Mutating a nanobody against ribonuclease HI

The starting design is a nanobody modelled on ribonuclease HI from Sphingomonadaceae. Nothing here comes from an experiment: structures and effects on binding alike are computed.

Target: MSSVPLKLFFDGGCRPNPGRIEIGVVVRGVTHILDDCGHGTNSDAEWLAAIHALRVARELGAVSVDLRGDSALVVGQARGTARCRSAELRAHRDAFQTLAATFETVKIRHVGRSHNLAGIALARLHPR

Starting nanobody: QVQLQESGGGLVQAGGSLRLSCAASGSLFSIVLMGWYRQAPGKLRELVAAITSDGDITYADSVKGRFTISRDNAKNTVYLQMNSLKAEDTAVYYCNANLQQGETLRAYWGQGTQVTVSS

Predicted complex (target, then binder):
């Protein structure tokens, strides 16, 4: 079986910030929304979305994944190029890394906000 | 590009102790996390303990207070000290290293070492 990476978009946020966390994952046109993931900051929400994207990918049986998110900070932290300065951020990074180990490869890439399908899907929860 | 060599498994009575070692060799510059996972027959492989390159440690709830992970950076070796062992700790224990090169994280695994806890 080819190990073509499964592409997943992820986004998370809270309104207000801090506040109730919502996250979204989009994979092959299917939207996975969790609209109450506890309380935290936008950074907590983005991290939880990245972690949930890996959980969705595992449920789909993927062996290699290509994650796309629009937080340069979280992408950099996941890659080890940006520091996690708080215990909360380090806990998210560690959870991400331990779950990522169950895949053959995990890519994580930054995309512009207008190209993040998960952010577009989350925005639909709050129509005018 | 990374080889992981485990040692220290075996048979031990409940309440006993074992110390597992995992030495990493090869292209080590990109290691961001090393750790131990275990798999019992018929179960999924689960995290036991992990340590990041900057020293943060994670334990599974089932082993907190009984197991200690540590690292010797000079030897590129991680250790798992397992105390107060229980029958439910019986499993194959695998060393893991996560390597980050650019956008890609790759997981490497050792061959596994059997830990059997008898009552």
């Amino acid at each position: 079986m080819s190990s073509v990476p499964l592409k997943l978009f992820f986004d998370g946020g809270c309104r207000p910030n801090p506040g109730r966390i919502e996250i979204g994952v989009v994979v092959r046109g299917v939207t996975h929304i969790l609209d109450d993931c506890g309380h935290g900051t936008n950074s907590d929400a983005e991290w939880l979305a990245a972690i949930h994207a890996l959980r969705v990918a595992r449920e789909l049986g993927a062996v290699s994944v290509d994650l796309r998110g629009d937080s340069a900070l979280v992408v950099g932290q996941a890659r080890g190029t940006a520091r996690c300065r708080s215990a909360e951020l380090r806990a998210h990074r560690d959870a991400f890394q331990t779950l990522a180990a169950t895949f053959e490869t995990v890519k994580i890439r930054h995309v512009g906000r207008s190209h993040n399908l998960a952010g577009i899907a989350l925005a639909r929860l709050h129509p005018r | 590009q990374v080889q992981l060599q485990e040692s220290g498994g075996g048979l031990v009575q409940a309440g006993g102790s074992l110390r597992l070692s995992c030495a990493a060799s090869g292209s080590l510059f990109s290691i961001v996390l090393m750790g131990w996972y275990r798999q019992a027959p018929g179960k999924l492989r689960e995290l036991v303990a992990a340590i990041t390159s900057d020293g943060d440690i994670t334990y599974a709830d089932s082993v907190k207070g009984r197991f200690t992970i540590s690292r010797d950076n000079a030897k590129n070796t991680v250790y798992l000290q397992m105390n107060s062992l229980k029958a439910e700790d019986t499993a194959v224990y695998y060393c893991n290293a996560n390597l980050q090169q650019g956008e890609t994280l790759r997981a490497y695994w050792g061959q596994g070492t059997q830990v059997t806890v008898s009552s």

Numbering is sequential along each chain, not by an antibody scheme. The nanobody's CDR1 and framework rest on a target helix bearing Gln97, Thr98 and Ala101, while CDR2 forms salt bridges with target Arg90 and Arg93. CDR3 pairs backbone to backbone with the target strand at Val106 and Ile108, and reaches target Arg79 and Arg109.

All mutations are in the nanobody. Each mutant is made from and compared with the template, the best design so far.

Q: What does Gln100Asp/Thr104Trp do? In CDR3, Gln100 lies against target Arg79 and Thr104 against target Thr105.

A: It ranks far lower, and the model cannot place it reliably. A shorter, charged residue or a bulky indole may disturb the loop, but there are no dependable contacts to say which.

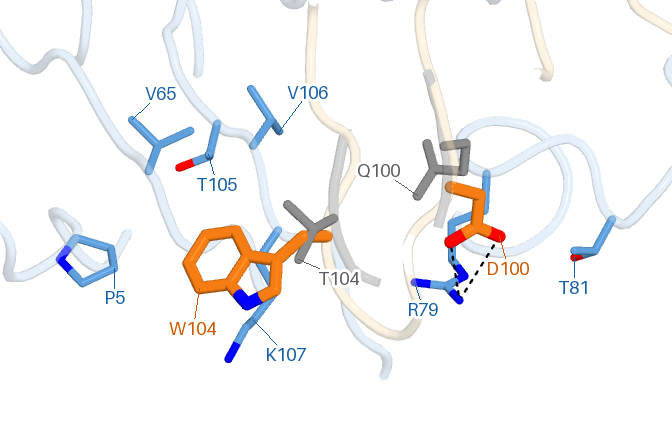
Gln100Asp/Thr104Trp near target Arg79 and Thr105, with old side chains gray, new ones orange and target residues blue. The close-ups each come from a single predicted structure, whose polar contacts are dashed; the text follows the consensus of the predictions, so the two can differ.

Q: How does Thr52Ala/Leu105Met fare? Thr52 in CDR2 grazes target Arg93 and Asp94; Leu105 in CDR3 contacts target Gln97 and Val106.

A: Predicted binding is greatly improved, and this becomes the template. Ala52 remains peripheral, and Met105 keeps the Gln97 contact and the backbone bond to Val106. Nanobody Leu33 gains target Thr98, while Asp56 loses its salt bridge to target Arg93. The nanobody may settle better on the helix, though neither mutation can be credited alone.

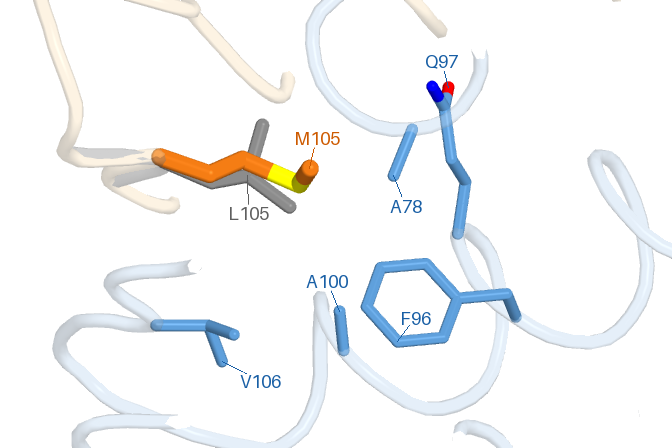
Leu105Met beside target Phe96, Gln97 and Val106.

Q: What about Glu103Ile/Arg106Lys in CDR3? Glu103 forms salt bridges with target Arg79 and Arg109, and Arg106 touches target Thr105.

A: The mutant is a much poorer predicted binder. Lys106 keeps its contact, but Ile103 loses both salt bridges and no longer reaches Arg109. A short, branched hydrocarbon probably suits this basic patch badly.

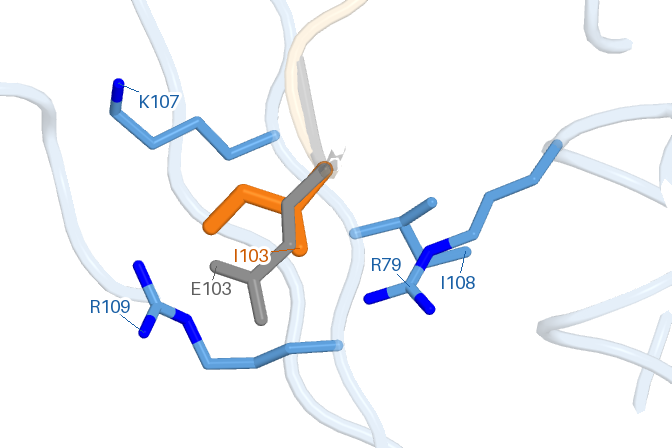
Glu103Ile among target Arg79, Lys107 and Arg109.

Q: And Gln100Asn/Thr104Asp, replacing the CDR3 residues that meet target Arg79 and Thr105?

A: It is inferior by the score. Asn100 hydrogen-bonds to the Arg79 backbone and Asp104 stays on Thr105, but nanobody Leu33 loses target Thr98 and Glu103 packs less on Arg79. The new bond may not repay that rearrangement.

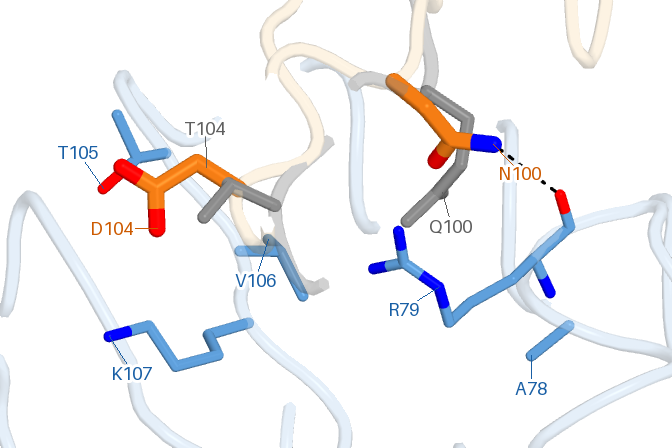
Gln100Asn/Thr104Asp near target Arg79 and Thr105.

Q: What follows from Met34Ser/Asn98Leu? Met34 in CDR1 has no lasting target contact; Asn98 in CDR3 hydrogen-bonds to the target Gln97 backbone and touches Ala101.

A: The mutant ranks much higher and is the new template. Leu98 gives up the hydrogen bond and nestles against Gln97 and Ala101. A nonpolar side chain plausibly suits this alanine-rich surface, although Ser34, still without contacts, could contribute indirectly.

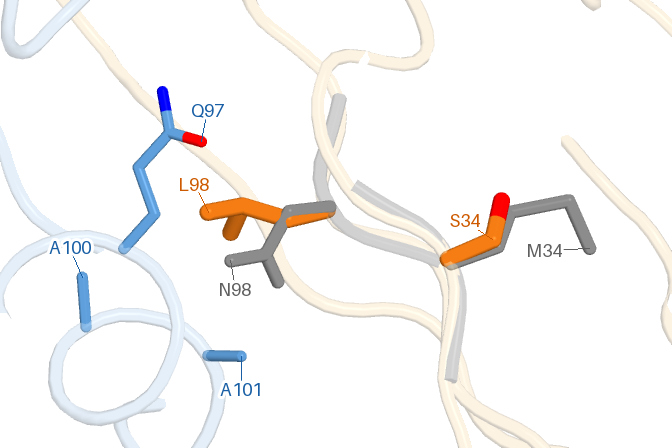
Met34Ser/Asn98Leu, with target Gln97, Ala100 and Ala101.

Q: What is the effect of Leu33Asn/Asp56Ser? Leu33 in CDR1 covers target Gln97 and Thr98; Asp56 in CDR2 touches target Arg90 and the like-charged Asp94.

A: Predicted binding is essentially unchanged, so the template stays. Asn33 hydrogen-bonds to Gln97 and Ser56 to Asp94, but nanobody Glu103 loses its bonds to target Arg79 and Ile108. Gains and losses may cancel.

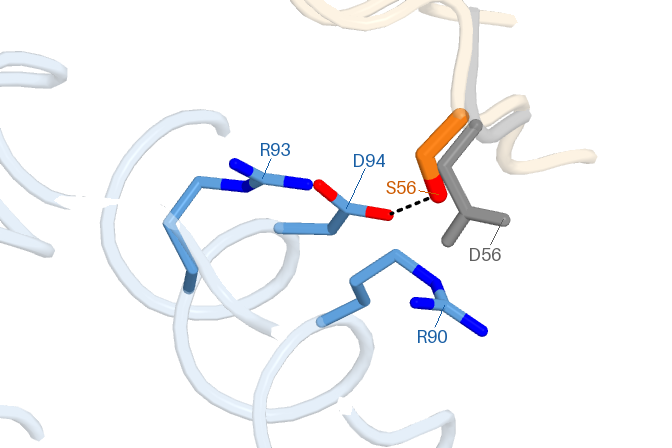
Asp56Ser near target Arg90, Arg93 and Asp94.

Q: How does Asp54Thr/Thr104Ile compare? Asp54 in CDR2 forms a salt bridge with target Arg93, and Thr104 rests on target Thr105.

A: The pair is predicted to be very harmful. Ile104 adds a contact with target Lys107, but Thr54 hardly reaches Arg93, and nanobody Asp56 loses its packing too. Losing the charge pair that holds CDR2 is a likely cause.

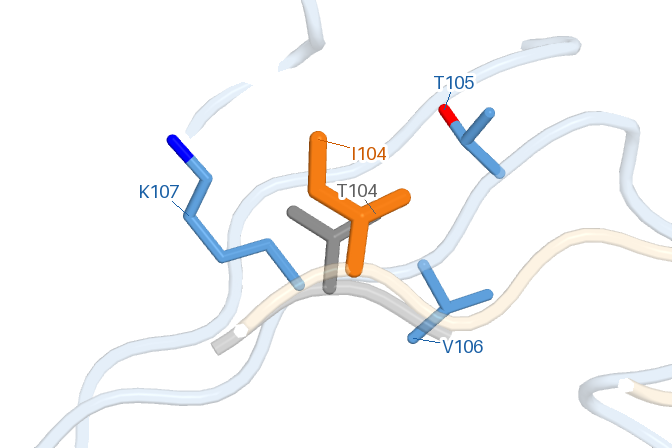
Thr104Ile beside target Thr105 and Lys107.

Q: What happens with Met105Val/Ala107Met in CDR3? In this template, Met105 contacts target Arg79 and Phe96, while Ala107 touches target Ala101 and bonds to the Glu104 backbone.

A: It ranks far lower, with no trustworthy placement on the target. Valine may be too short for its site, or methionine too large for alanine's.

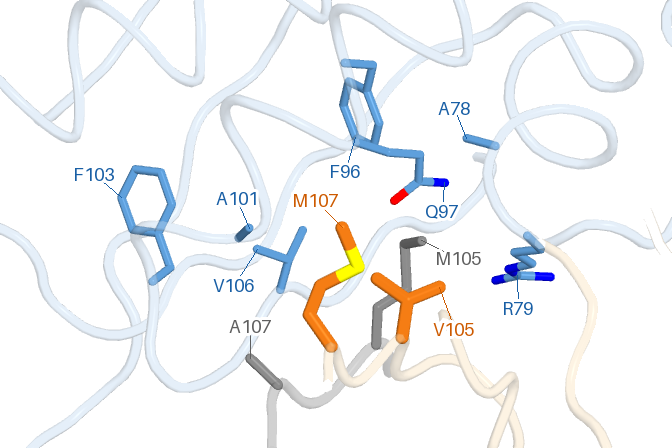
Met105Val/Ala107Met near target Arg79, Phe96 and Ala101.

Q: Where does Leu33Asn/Glu103Tyr land? Leu33 lies on target Gln97 and Thr98; Glu103 touches target Lys107 and forms a salt bridge with Arg79.

A: The pair is predicted to be harmless, and the template is retained. Asn33 again bonds to Gln97. Tyr103 lies against target Arg79, Lys107 and Arg109 and keeps the backbone bond to Ile108. An aromatic ring against these cations may substitute for the salt bridge.

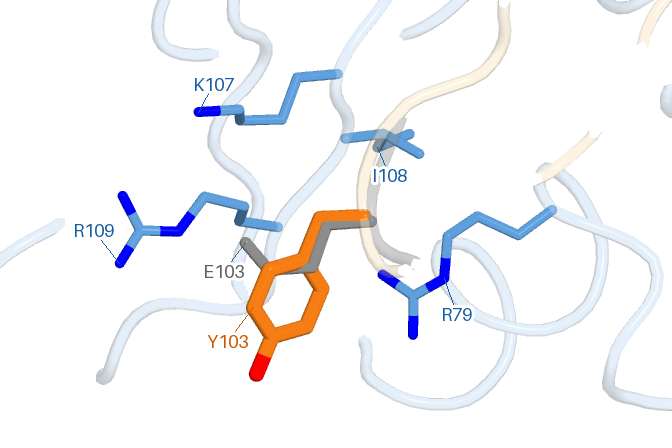
Glu103Tyr among target Arg79, Lys107 and Arg109.

Q: What does Thr58Tyr/Ala107Met bring? Thr58 in CDR2 only brushes target Asp94, and Ala107 sits on target Ala101.

A: Predicted binding is sharply reduced. Met107 keeps alanine's contacts and Tyr58 finds no steady partner, while nanobody Leu33, Tyr37 and Leu47 all lose target Thr98. Added bulk at either position may lever the nanobody off the helix.

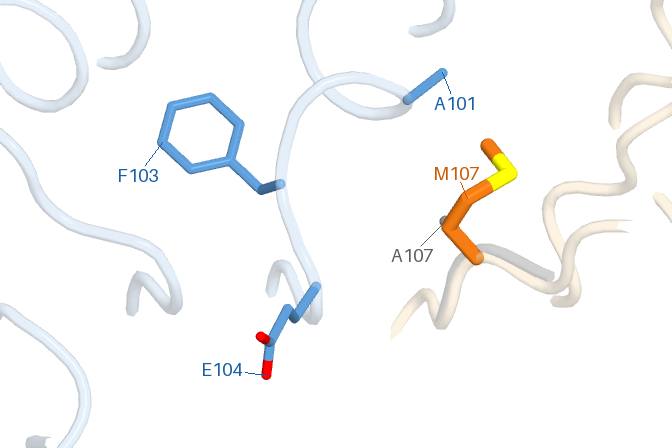
Ala107Met near target Ala101, Phe103 and Glu104.

Q: And Thr58Asn/Met105Trp, where Thr58 skims target Asp94 and Met105 meets target Arg79 and Phe96?

A: This mutant is far inferior by the score. Asn58 hydrogen-bonds to Asp94, and Trp105 spreads onto target Ala78, Val106 and Ile108. Nanobody Thr104 loses target Thr105, so the indole may displace the loop, but the richer contacts do not readily explain so large a drop.

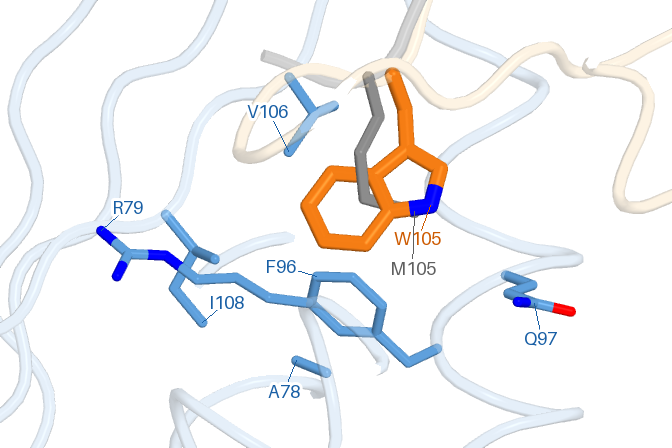
Met105Trp among target Ala78, Arg79, Phe96, Val106 and Ile108.

Q: What comes of Thr58Leu/Leu98Pro? Thr58 is at the edge of target Asp94, and Leu98 rests on target Gln97 and Ala101.

A: It is a far poorer predicted binder, and its position on the target is uncertain. Proline removes a backbone hydrogen-bond donor and could distort the base of CDR3, though Leu58 may share the blame.

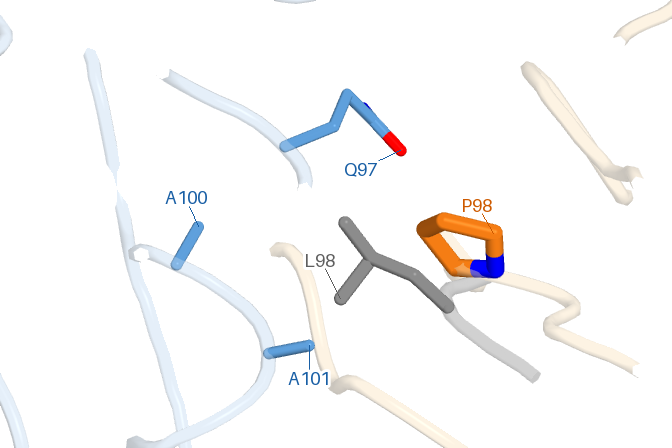
Leu98Pro near target Gln97, Ala100 and Ala101.

Q: How does Gln100Phe/Gly102Val in CDR3 do? Gln100 leans on target Arg79, which Gly102 scarcely touches.

A: It ranks about level, leaving the template in place. Phe100 contacts target Arg79 and Thr81, Val102 has no steady contact, and nanobody Glu103 packs less on Arg79. The ring may simply replace packing lost nearby.

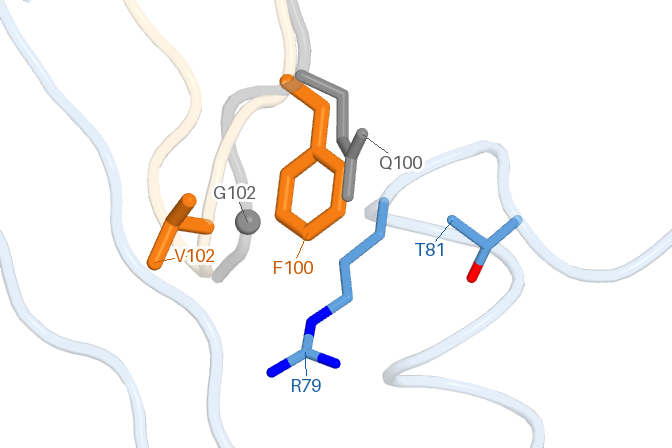
Gln100Phe/Gly102Val near target Arg79 and Thr81.

Q: What about Gly102Trp/Met105Trp? Gly102 lies just by target Arg79, and Met105 contacts both Arg79 and Phe96.

A: Predicted binding is reduced. Trp102 makes no lasting contact. Trp105 touches target Ala78, Phe96, Gln97, Ala100 and Val106 but leaves Arg79, and nanobody Asp56 comes off target Arg90. The indole may fit only by shifting its neighbours.

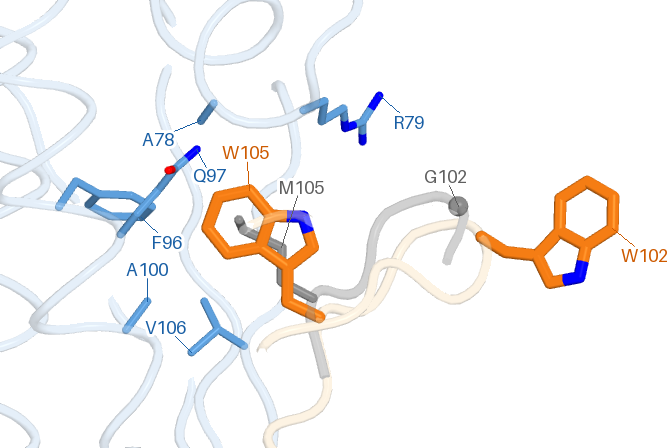
Gly102Trp/Met105Trp, with target Arg79, Phe96, Gln97 and Val106.

Q: What does Ala52Asn/Thr58Asn do in CDR2? Ala52 grazes target Arg93, Asp94 and Gln97, and Thr58 grazes Asp94.

A: The mutant ranks lower. Asn52 hydrogen-bonds to Gln97 and Asn58 to Asp94, and nanobody Asp56 gains salt bridges to target Arg90 and Arg93. These contacts leave the decline unexplained.

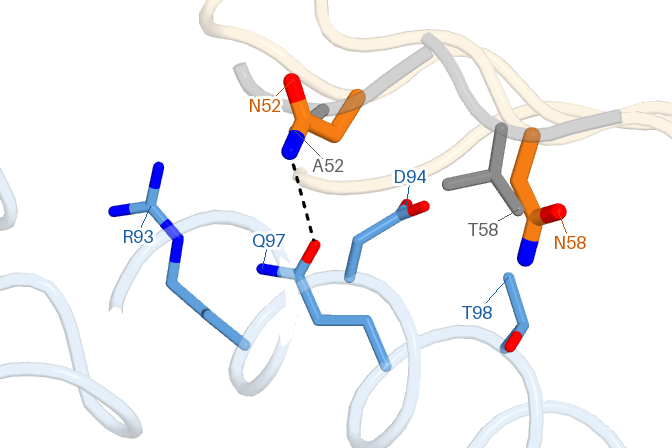
Ala52Asn/Thr58Asn near target Arg93, Asp94 and Gln97.

Q: How does Asp56Ser/Met105Leu fare? Asp56 lies against target Arg90 and Asp94, and Met105 against target Arg79 and Phe96.

A: It is superior by the score and becomes the template. Ser56 replaces a like-charge encounter with a hydrogen bond to Asp94. Leu105 keeps Arg79 and the backbone bond to target Val106, and nanobody Leu98 gains target Ala100. Relief of repulsion is a plausible reason, though Ser56 gave no net gain alongside Asn33.

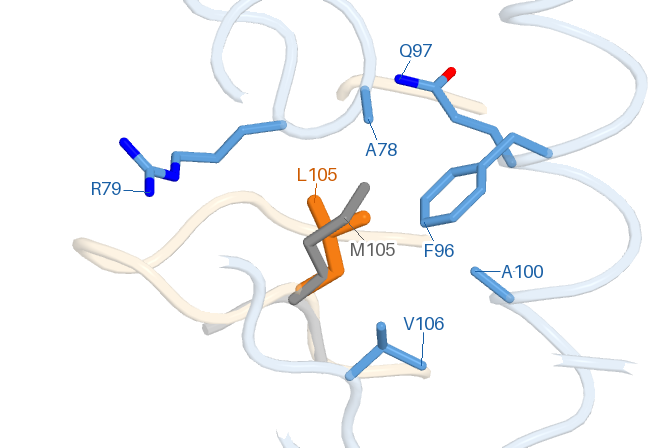
Met105Leu among target Arg79, Phe96 and Val106.

Q: What is the effect of Leu105Tyr/Arg106Ile in CDR3? Leu105 touches target Arg79, and Arg106 target Thr105.

A: The pair is predicted to be harmful. Tyr105 hydrogen-bonds to the target Ala78 backbone and contacts Phe96, Gln97 and Val106. However, Ile106 barely meets target Thr105, and nanobody Thr104 loses it. The loop's hold on the strand may be loosened.

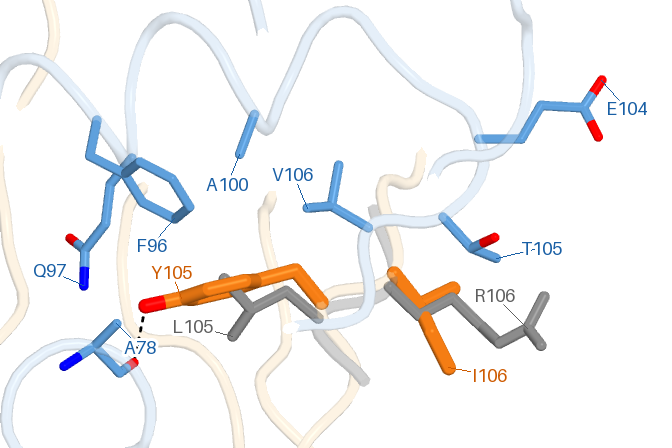
Leu105Tyr/Arg106Ile near target Ala78, Phe96 and Thr105.

The best design carries Met34Ser/Thr52Ala/Asp56Ser/Asn98Leu, with position 105 back to leucine. It ranks far higher than the start, and its interface is predicted with confidence.

Final nanobody: QVQLQESGGGLVQAGGSLRLSCAASGSLFSIVLSGWYRQAPGKLRELVAAIASDGSITYADSVKGRFTISRDNAKNTVYLQMNSLKAEDTAVYYCNALLQQGETLRAYWGQGTQVTVSS

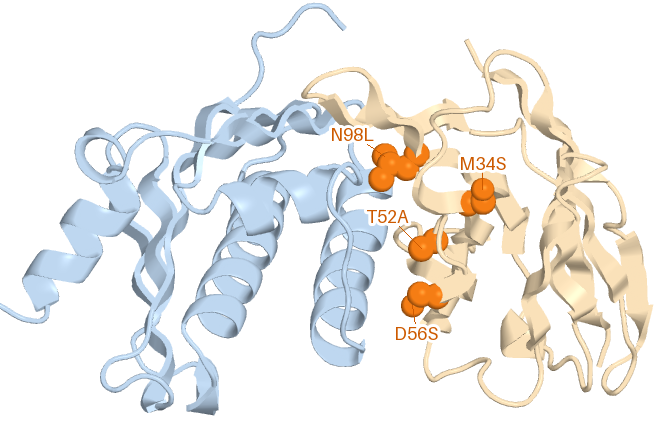
The final complex, with the target pale blue, the nanobody pale orange and side chains that differ from the start as orange spheres.

What the target appears to want is a snug cover for its helix and a backbone partner for its strand. Because mutations came in pairs, individual preferences are inferences. On the helix, the predictions favor nonpolar Leu98 against target Gln97, Ala100 and Ala101, supported by nanobody Val32, Leu33, Tyr37 and Leu47; asparagine seems tolerated at 33. In CDR2 they favor acidic Asp54 facing target Arg93, neutral Ser56 beside target Asp94, a small residue at 52 and threonine at 58.

Along the strand, they favor keeping the backbone bonds of nanobody positions 103, 105 and 107, with glutamate or tyrosine at 103, leucine or methionine at 105, and alanine at 107. Nanobody Thr104 and Arg106 are best left against target Thr105, with glutamine or phenylalanine at 100 facing target Arg79.

The predictions argue against proline at nanobody position 98, isoleucine at 103, valine or large aromatics at 105, and methionine at 107. They also caution against adding contacts for their own sake, since several mutants made new ones and still ranked lower.